The surface this nanobody covered was a mostly helical patch on a bacterial heavy metal sensor histidine kinase, with hydrophobic side chains, a short stretch of loop and some basic residues.

Target sequence: MKELPIIWQRLVDSQGRTCNRCSTTYESLQEAVAKLEEALRPLDIEIKFETREIDRESFKADPSQSNRVWIADKPIEDWLGASIASSPCCSVCGDSECRTLELGSDVFEVIPPNLVIRAVLVAASQLIGSGRESSNSKPKSCSD

Starting nanobody: EVQLVESGGGLVQAGGSLRLSCVASGITIANNLLAWYRQPPGNERDWVATILLDNTFYADSVKGRFTVSRDNAKNTLYLQMNSLEPEDTATYYCWDLEYGIWGQGTLVTVSS

Predicted starting complex, target first:
């Protein structure tokens, strides 16, 4: 069983709240992870989804650390060939600019589920390639 | 509009072959995970085969007999089924992970 970690990090205030942009991205991640787990199970790949929090002090020091996603220890933008920018954000974040994802001419304040899936698929294909040199693929049971 | 449309099912004698096609529209299949599933009459849907980029994966029950492939220029996924057995009788569905879309299915009946 090969593990594929996904880590999502966001600003959380003292009351446990996060901004709307982050909450909606979380919904996207939950949807994507559910589909990915079902699809990747026959391939012997297990998704390990974790969340992390940063506080307001850390956010002020680097706002781009909020709503950040890593897949297999690399930022999601690297898997997509995208870049990171910013746009003005809501009151939970204060008077700041928050992370956006730019892909071609499109700007995403919320990462949609299909982009999460696309990034994970690229990462999964590399994970399969790196592990194939000495071991043959094992048969996969459909009963799982 | 994103659509997957299967074709190529039919009645075939045991030992025979069929090739199923799944034509995608509204999406590009090149960097997607695409899969074939099948649902035997009165049973749950079972995984058959998956293609992810240049990697292919098969259920034990079909390994060596079925081959999944795709033609990116035609935006089409294929399932070549050889040495068919009566237990291969099912409705075959293609599935796209990125958008979570199922085709309508194509019935394959293998008679003894």
């Amino acid at each position: 069983m090969k593990e594929l970690p996904i880590i999502w990090q966001r600003l959380v205030d003292s009351q446990g709240r996060t901004c709307n942009r982050c909450s909606t991205t979380y919904e996207s991640l939950q949807e994507a992870v559910a589909k990915l787990e079902e699809a990747l199970r026959p391939l012997d790949i297990e998704i390990k989804f974790e969340t992390r929090e940063i506080d307001r002090e850390s956010f002020k020091a680097d706002p781009s650390q909020s709503n950040r996603v890593w897949i297999a220890d690399k930022p999601i933008e690297d898997w997509l060939g995208a870049s990171i920018a910013s746009s003005p954000c809501c009151s939970v974040c204060g008077d700041s600019e928050c992370r956006t994802l730019e892909l071609g001419s499109d700007v995403f304040e919320v990462i949609p589920p299909n982009l999460v899936i696309r990034a994970v698929l690229v990462a999964a294909s590399q994970l399969i390639g790196s592990g194939r040199e000495s071991s043959n693929s094992k048969p996969k049971s459909c009963s799982d | 509009e994103v659509q997957l449309v299967e074709s190529g099912g039919g009645l075939v004698q045991a030992g025979g072959s069929l090739r199923l096609s799944c034509v995608a529209s509204g999406i590009t299949i090149a960097n997607n995970l695409l899969a074939w599933y099948r649902q035997p009459p009165g049973n749950e849907r079972d995984w058959v085969a998956t293609i992810l980029l240049d990697n292919t994966f098969y259920a034990d029950s079909v390994k060596g007999r079925f081959t999944v492939s795709r033609d990116n220029a035609k935006n089409t996924l294929y399932l070549q089924m050889n040495s068919l057995e009566p237990e291969d009788t099912a409705t075959y569905y293609c599935w796209d992970l990125e958008y979570g879309i199922w085709g309508q299915g194509t019935l394959v009946t293998v008679s003894s």

Every structure and outcome here came from computation, with no assay behind it. Numbering runs sequentially along each chain and follows no antibody scheme.

In the starting model, CDR3 lay against target K35, A39, I117, R118 and L121, while CDR1 also reached A39 and L121. CDR2 covered target L43, L121, S125 and I128, and the binder's framework W47 rested on target P42. Each mutant was built on, and compared with, the best design so far, which I'll call the incumbent.

The first mutant combined L52->Y and F57->L in CDR2, where L52 had touched target L121 and F57 had lain against target L43 and I128. Binding dropped sharply, per the model. No reliable pose emerged, so contacts could not explain the loss, though tyrosine may have been too bulky at 52.

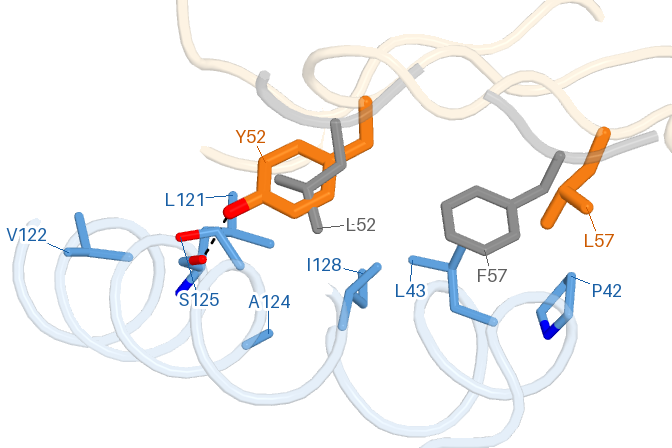
L52->Y and F57->L near target L43, L121 and I128, with old side chains in gray, new ones in orange and target residues in blue. Throughout, dashed lines are the polar contacts of just the one model drawn; the discussion ignores those that don't recur across predictions.

Next came L33->N in CDR1 with L52->A and N55->S in CDR2. Both leucines had contacted target L121, L33 also met target A39, and N55 sat on target I128. With these changes, predicted affinity fell a long way. The binder could not be placed with confidence, plausibly because the target's hydrophobic centre had lost much of its cover.

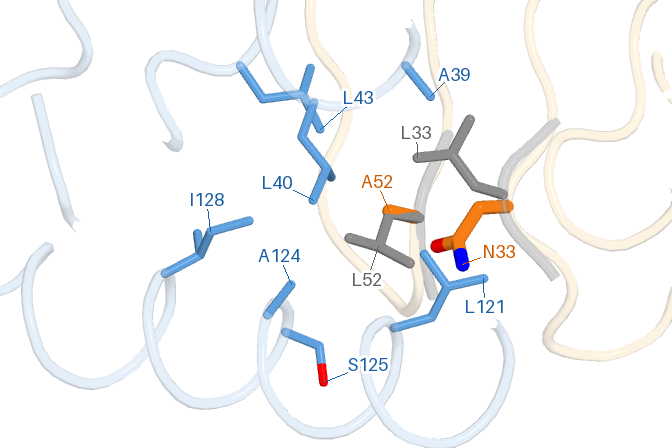
L33->N and L52->A, laid onto the earlier pose, beside target A39, L43 and L121.

E98->V replaced a CDR3 glutamate that had formed a salt bridge with target R118. Given this change, modelled binding rose, and the mutant became the incumbent. Valine packed against the same arginine. Arginine has a hydrocarbon stem below its charged tip, so a nonpolar contact may have suited this spot better than an ion pair that was costly to desolvate.

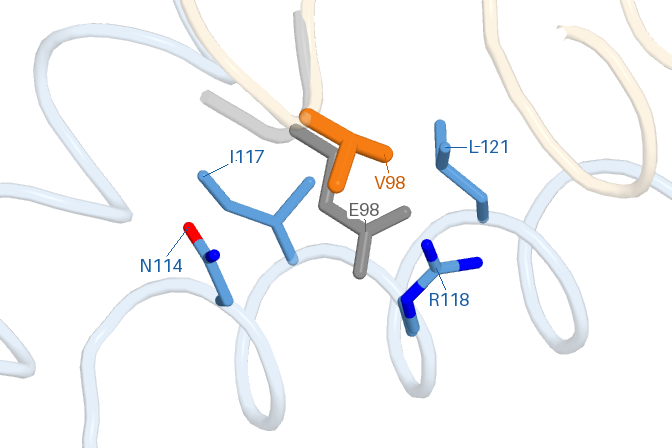
E98->V beside target N114, I117 and R118.

F57->A removed the CDR2 ring from target L43 and I128, while G100->D altered a CDR3 glycine with no lasting contact. This form was predicted to grip the target more tightly, and both changes were kept. A57 now touched target P42, and D100 formed a salt bridge with target K35. The new charge pair was an appealing explanation, but the smaller residue at 57 could also have helped.

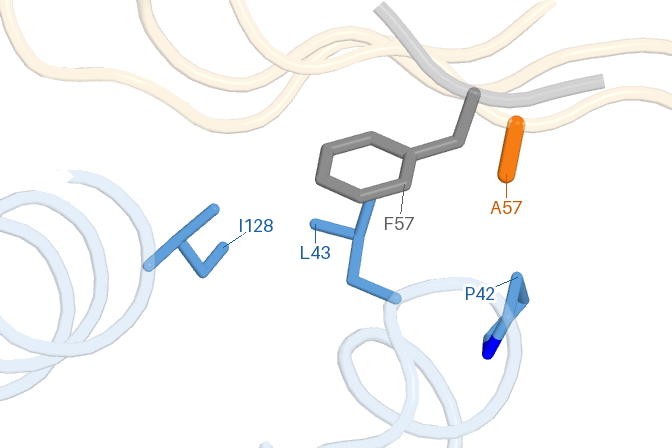
F57->A with target P42, L43 and I128.

L33->D and T50->G changed the CDR1 leucine on target A39 and L121 and the CDR2 threonine on target L43. Computed binding worsened greatly. There was no trustworthy pose to inspect, but burying a carboxylate among nonpolar groups is usually expensive, and glycine offered no side chain for packing.

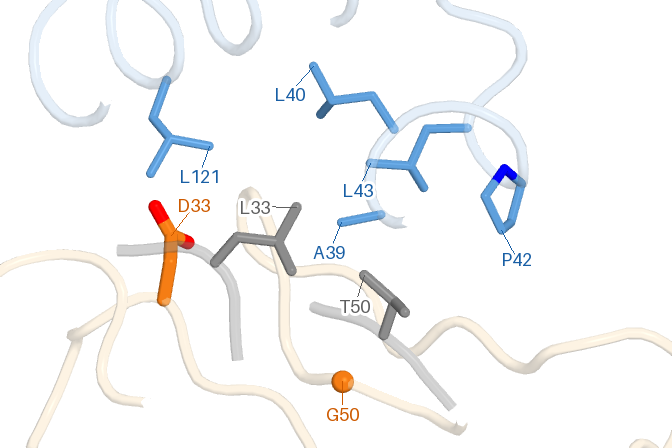
L33->D and T50->G near target A39, L43 and L121.

The same binder positions, facing target A39, L121 and L43, were then tried as L33->E and T50->R. Binding dropped steeply in the prediction. Again no dependable complex formed, which suggested that longer charged side chains were also a poor match for this greasy surface.

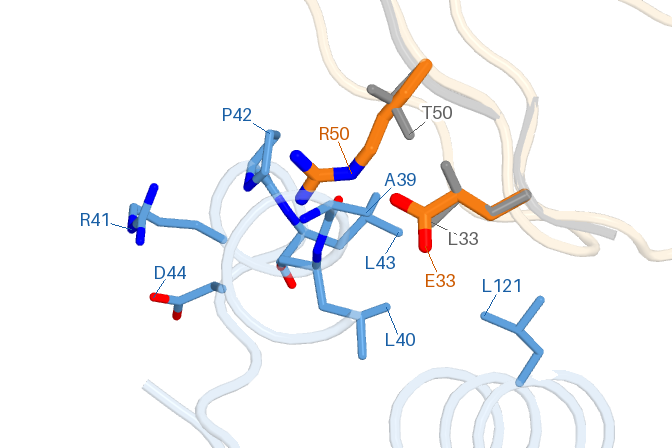
L33->E and T50->R, superimposed on the earlier pose, with target A39, P42, L43 and L121.

Another mutant carried N32->D in CDR1 plus D54->E and N55->Y in CDR2. N32 had grazed target L121, D54 had grazed target R132, and N55 had touched target I128 while hydrogen bonding to R132. With this set, expected affinity rose, and all three changes were carried forward.

D32 formed a salt bridge with target R118, and Y55 lay across target I128 and G129, hydrogen bonding to the G129 backbone. E54 made no persistent contact, and binder L52 lost its touch on target A124. Either the ion pair or the ring's broader packing could have driven the gain.

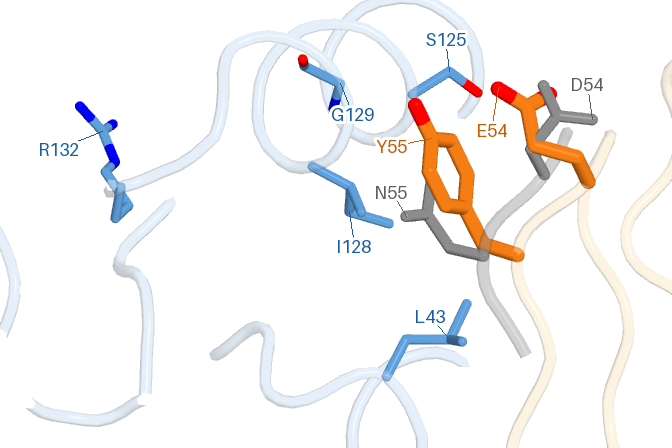
N55->Y and D54->E near target I128, G129 and R132.

L52->Q and Y55->S replaced the leucine now on target L43 and L121 and the tyrosine on target I128 and G129. This form gripped less tightly in the model. The pose shifted, with Q52 keeping the leucine's partners and adding a hydrogen bond to the target L121 backbone, while S55 retained only I128. The new bond apparently did not make up for the lost hydrophobic surface.

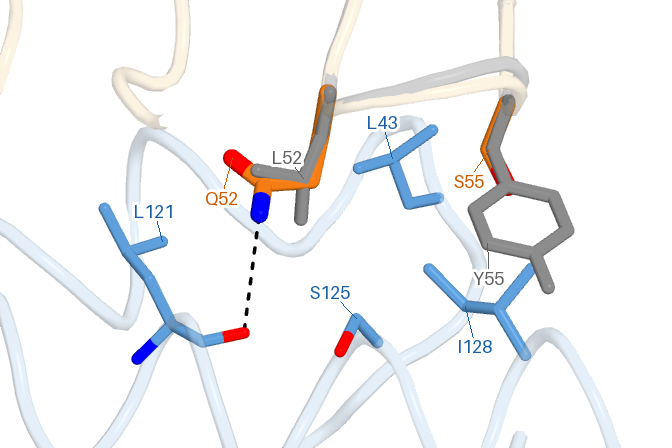
Y55->S and L52->Q by target L43, L121 and I128, with the old binder laid onto the new pose.

L97->Y, on its own, altered the CDR3 leucine nestled among target K35, A39, I117 and L121. Predicted binding worsened severely. No convincing pose was found, and the likeliest reading was that a large, rigid ring did not fit this space between helices.

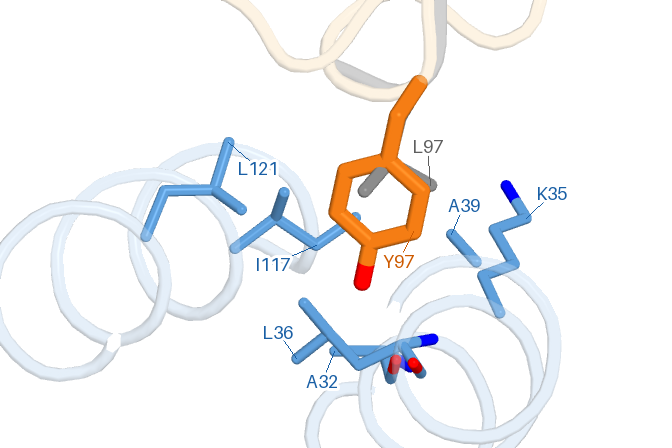
L97->Y, placed on the earlier pose, among target K35, A39, I117 and L121.

L97->P was tried on that same leucine, with its target neighbours K35, A39, I117 and L121. Binding fell heavily, according to the model. Proline reached only A39, and new contacts elsewhere, including binder W95 on target E38, did not compensate. It probably left the pocket underfilled and may also have distorted the loop.

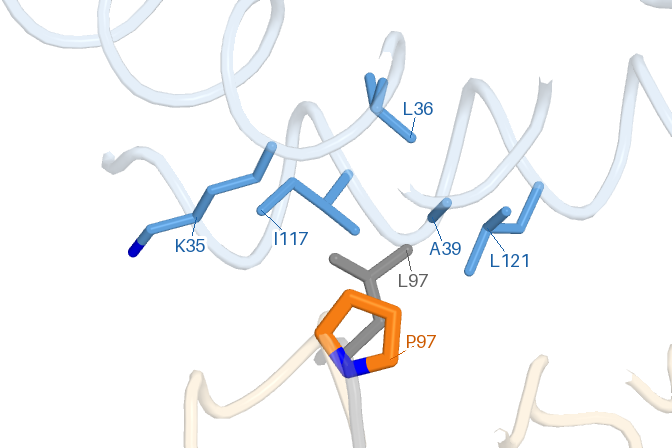
L97->P among target K35, A39, I117 and L121.

Y55->F removed the hydroxyl from the tyrosine that had covered target I128 and G129 and hydrogen bonded to the latter's backbone. Predicted affinity held about steady, so the incumbent kept its tyrosine. Phenylalanine packed against target S125, I128, G129 and R132 without the hydrogen bond, suggesting that the ring mattered more than the hydroxyl.

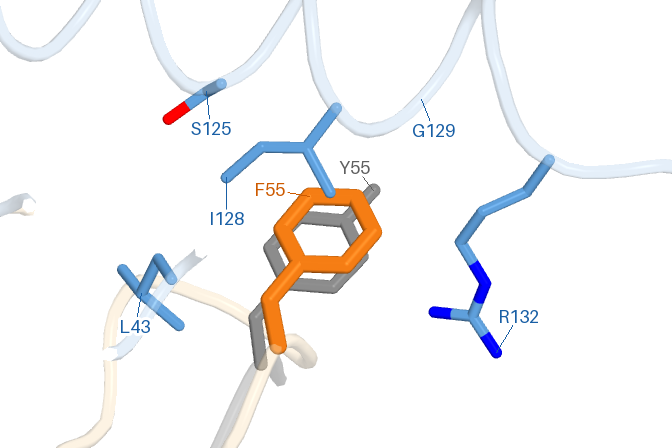
Y55->F beside target S125, I128, G129 and R132.

D32->S, T50->S and Y55->T came together, at residues that had respectively paired with target R118, touched target L43 and covered target I128 and G129. Given these changes, computed binding dropped. S32 merely brushed target L121, S50 had no stable partner, and T55 kept only target I128. Binder L53 picked up target S125, but the thinner contacts at the changed sites probably outweighed that.

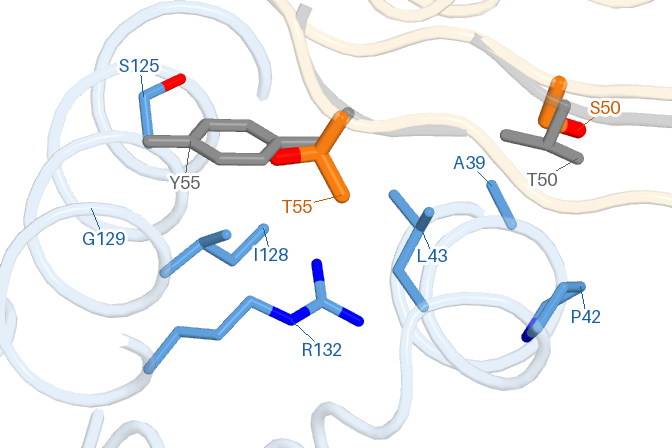
Y55->T and T50->S near target L43, I128 and G129.

L52->I reshaped the leucine on target L43 and L121, and D100->G removed the aspartate paired with target K35. This form was modelled as gripping far less tightly. I52 touched target L121 and S125 but left L43, and G100 held nothing steadily. Despite some new contacts elsewhere, binder D32 and V98 both let go of target R118, and binder A57 left target P42. Isoleucine's different branching, the missing salt bridge, or both may have unsettled the wider interface.

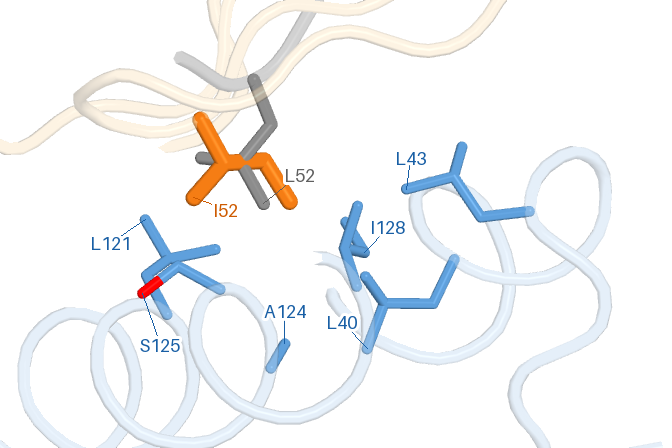
L52->I with target L43, L121 and S125.

Y55->E, A57->F and D100->G changed the ring on target I128 and G129, the alanine on target P42 and the aspartate on target K35. Binding with this combination worsened in the prediction. E55 touched target I128 and formed a salt bridge with target R132, F57 returned to target L43 and I128, and G100 had no regular partner. The bridge from binder D32 to target R118 vanished again, hinting that D100 helped seat the binder, although D100->G was never tested alone.

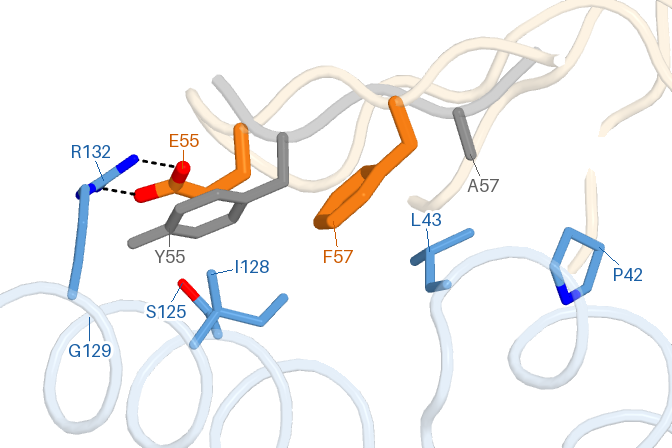
Y55->E and A57->F near target P42, L43, I128 and R132.

T50->L in CDR2 was tried with L97->V and Y99->L in CDR3. T50 had touched target L43, L97 had filled the space among target K35, A39, I117 and L121, and Y99 had hydrogen bonded to target R118. Modelled binding plunged. Without a credible pose the cause stayed unclear, but since every replacement was hydrophobic, greasiness alone seemed insufficient.

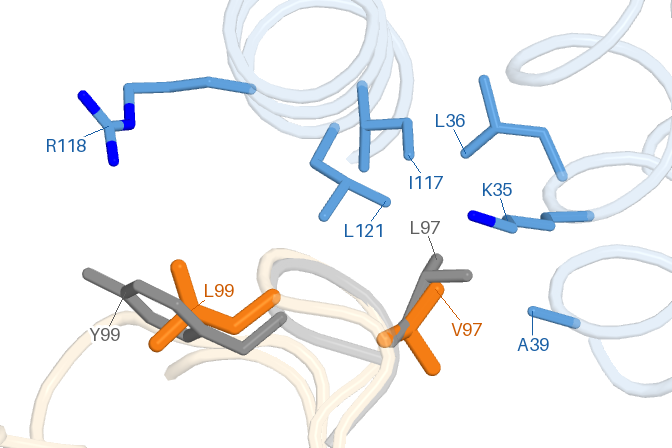
L97->V and Y99->L beside target K35, I117, R118 and L121.

L52->G deleted the CDR2 side chain resting on target L43 and L121. With glycine there, expected affinity fell sharply. G52 made no lasting contact and the pose moved: binder Y55 gained target L43 and S125, while binder A57 lost target P42 and binder Y99 lost its bond to target R118. As a lone change, this pointed to the leucine as an anchor for CDR2.

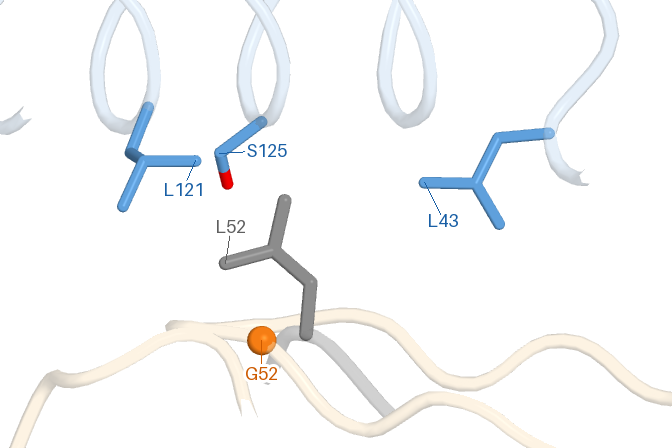
L52->G with target L43, L121 and S125.

The best design overall was therefore the seventh mutant, carrying N32->D, D54->E, N55->Y, F57->A, E98->V and G100->D. Its predicted binding was far better than the starting nanobody's, and its interface was modelled with confidence.

Final sequence: EVQLVESGGGLVQAGGSLRLSCVASGITIANDLLAWYRQPPGNERDWVATILLEYTAYADSVKGRFTVSRDNAKNTLYLQMNSLEPEDTATYYCWDLVYDIWGQGTLVTVSS

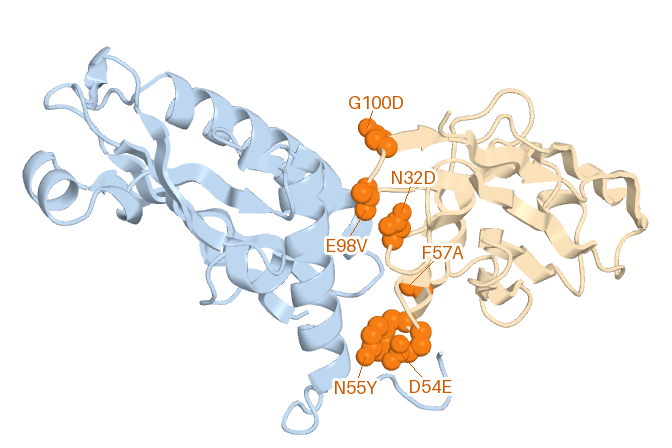
The final complex, with the target in pale blue, the binder in pale orange and side chains that differ from the start as orange spheres.

For this target, the predictions favored a core of leucines at binder positions 33, 52 and 97, gathered around target L121 and reaching A39, L43 and I117. The evidence was most direct for 52 and 97, since 33 only changed in company. Binder W47 and W95 added packing but were never varied, and every mutant that replaced T50 also carried other changes and lost ground.

Around that core, the models preferred an aromatic ring at binder 55, over target I128 and G129, and valine rather than glutamate at 98. Aspartates at binder 32 and 100, facing target R118 and K35, and alanine at 57 belonged to the favored combinations, though none was isolated. The things to avoid, by these predictions, were charged or polar replacements in the core, stripping the side chain from 52, and putting tyrosine or proline at 97.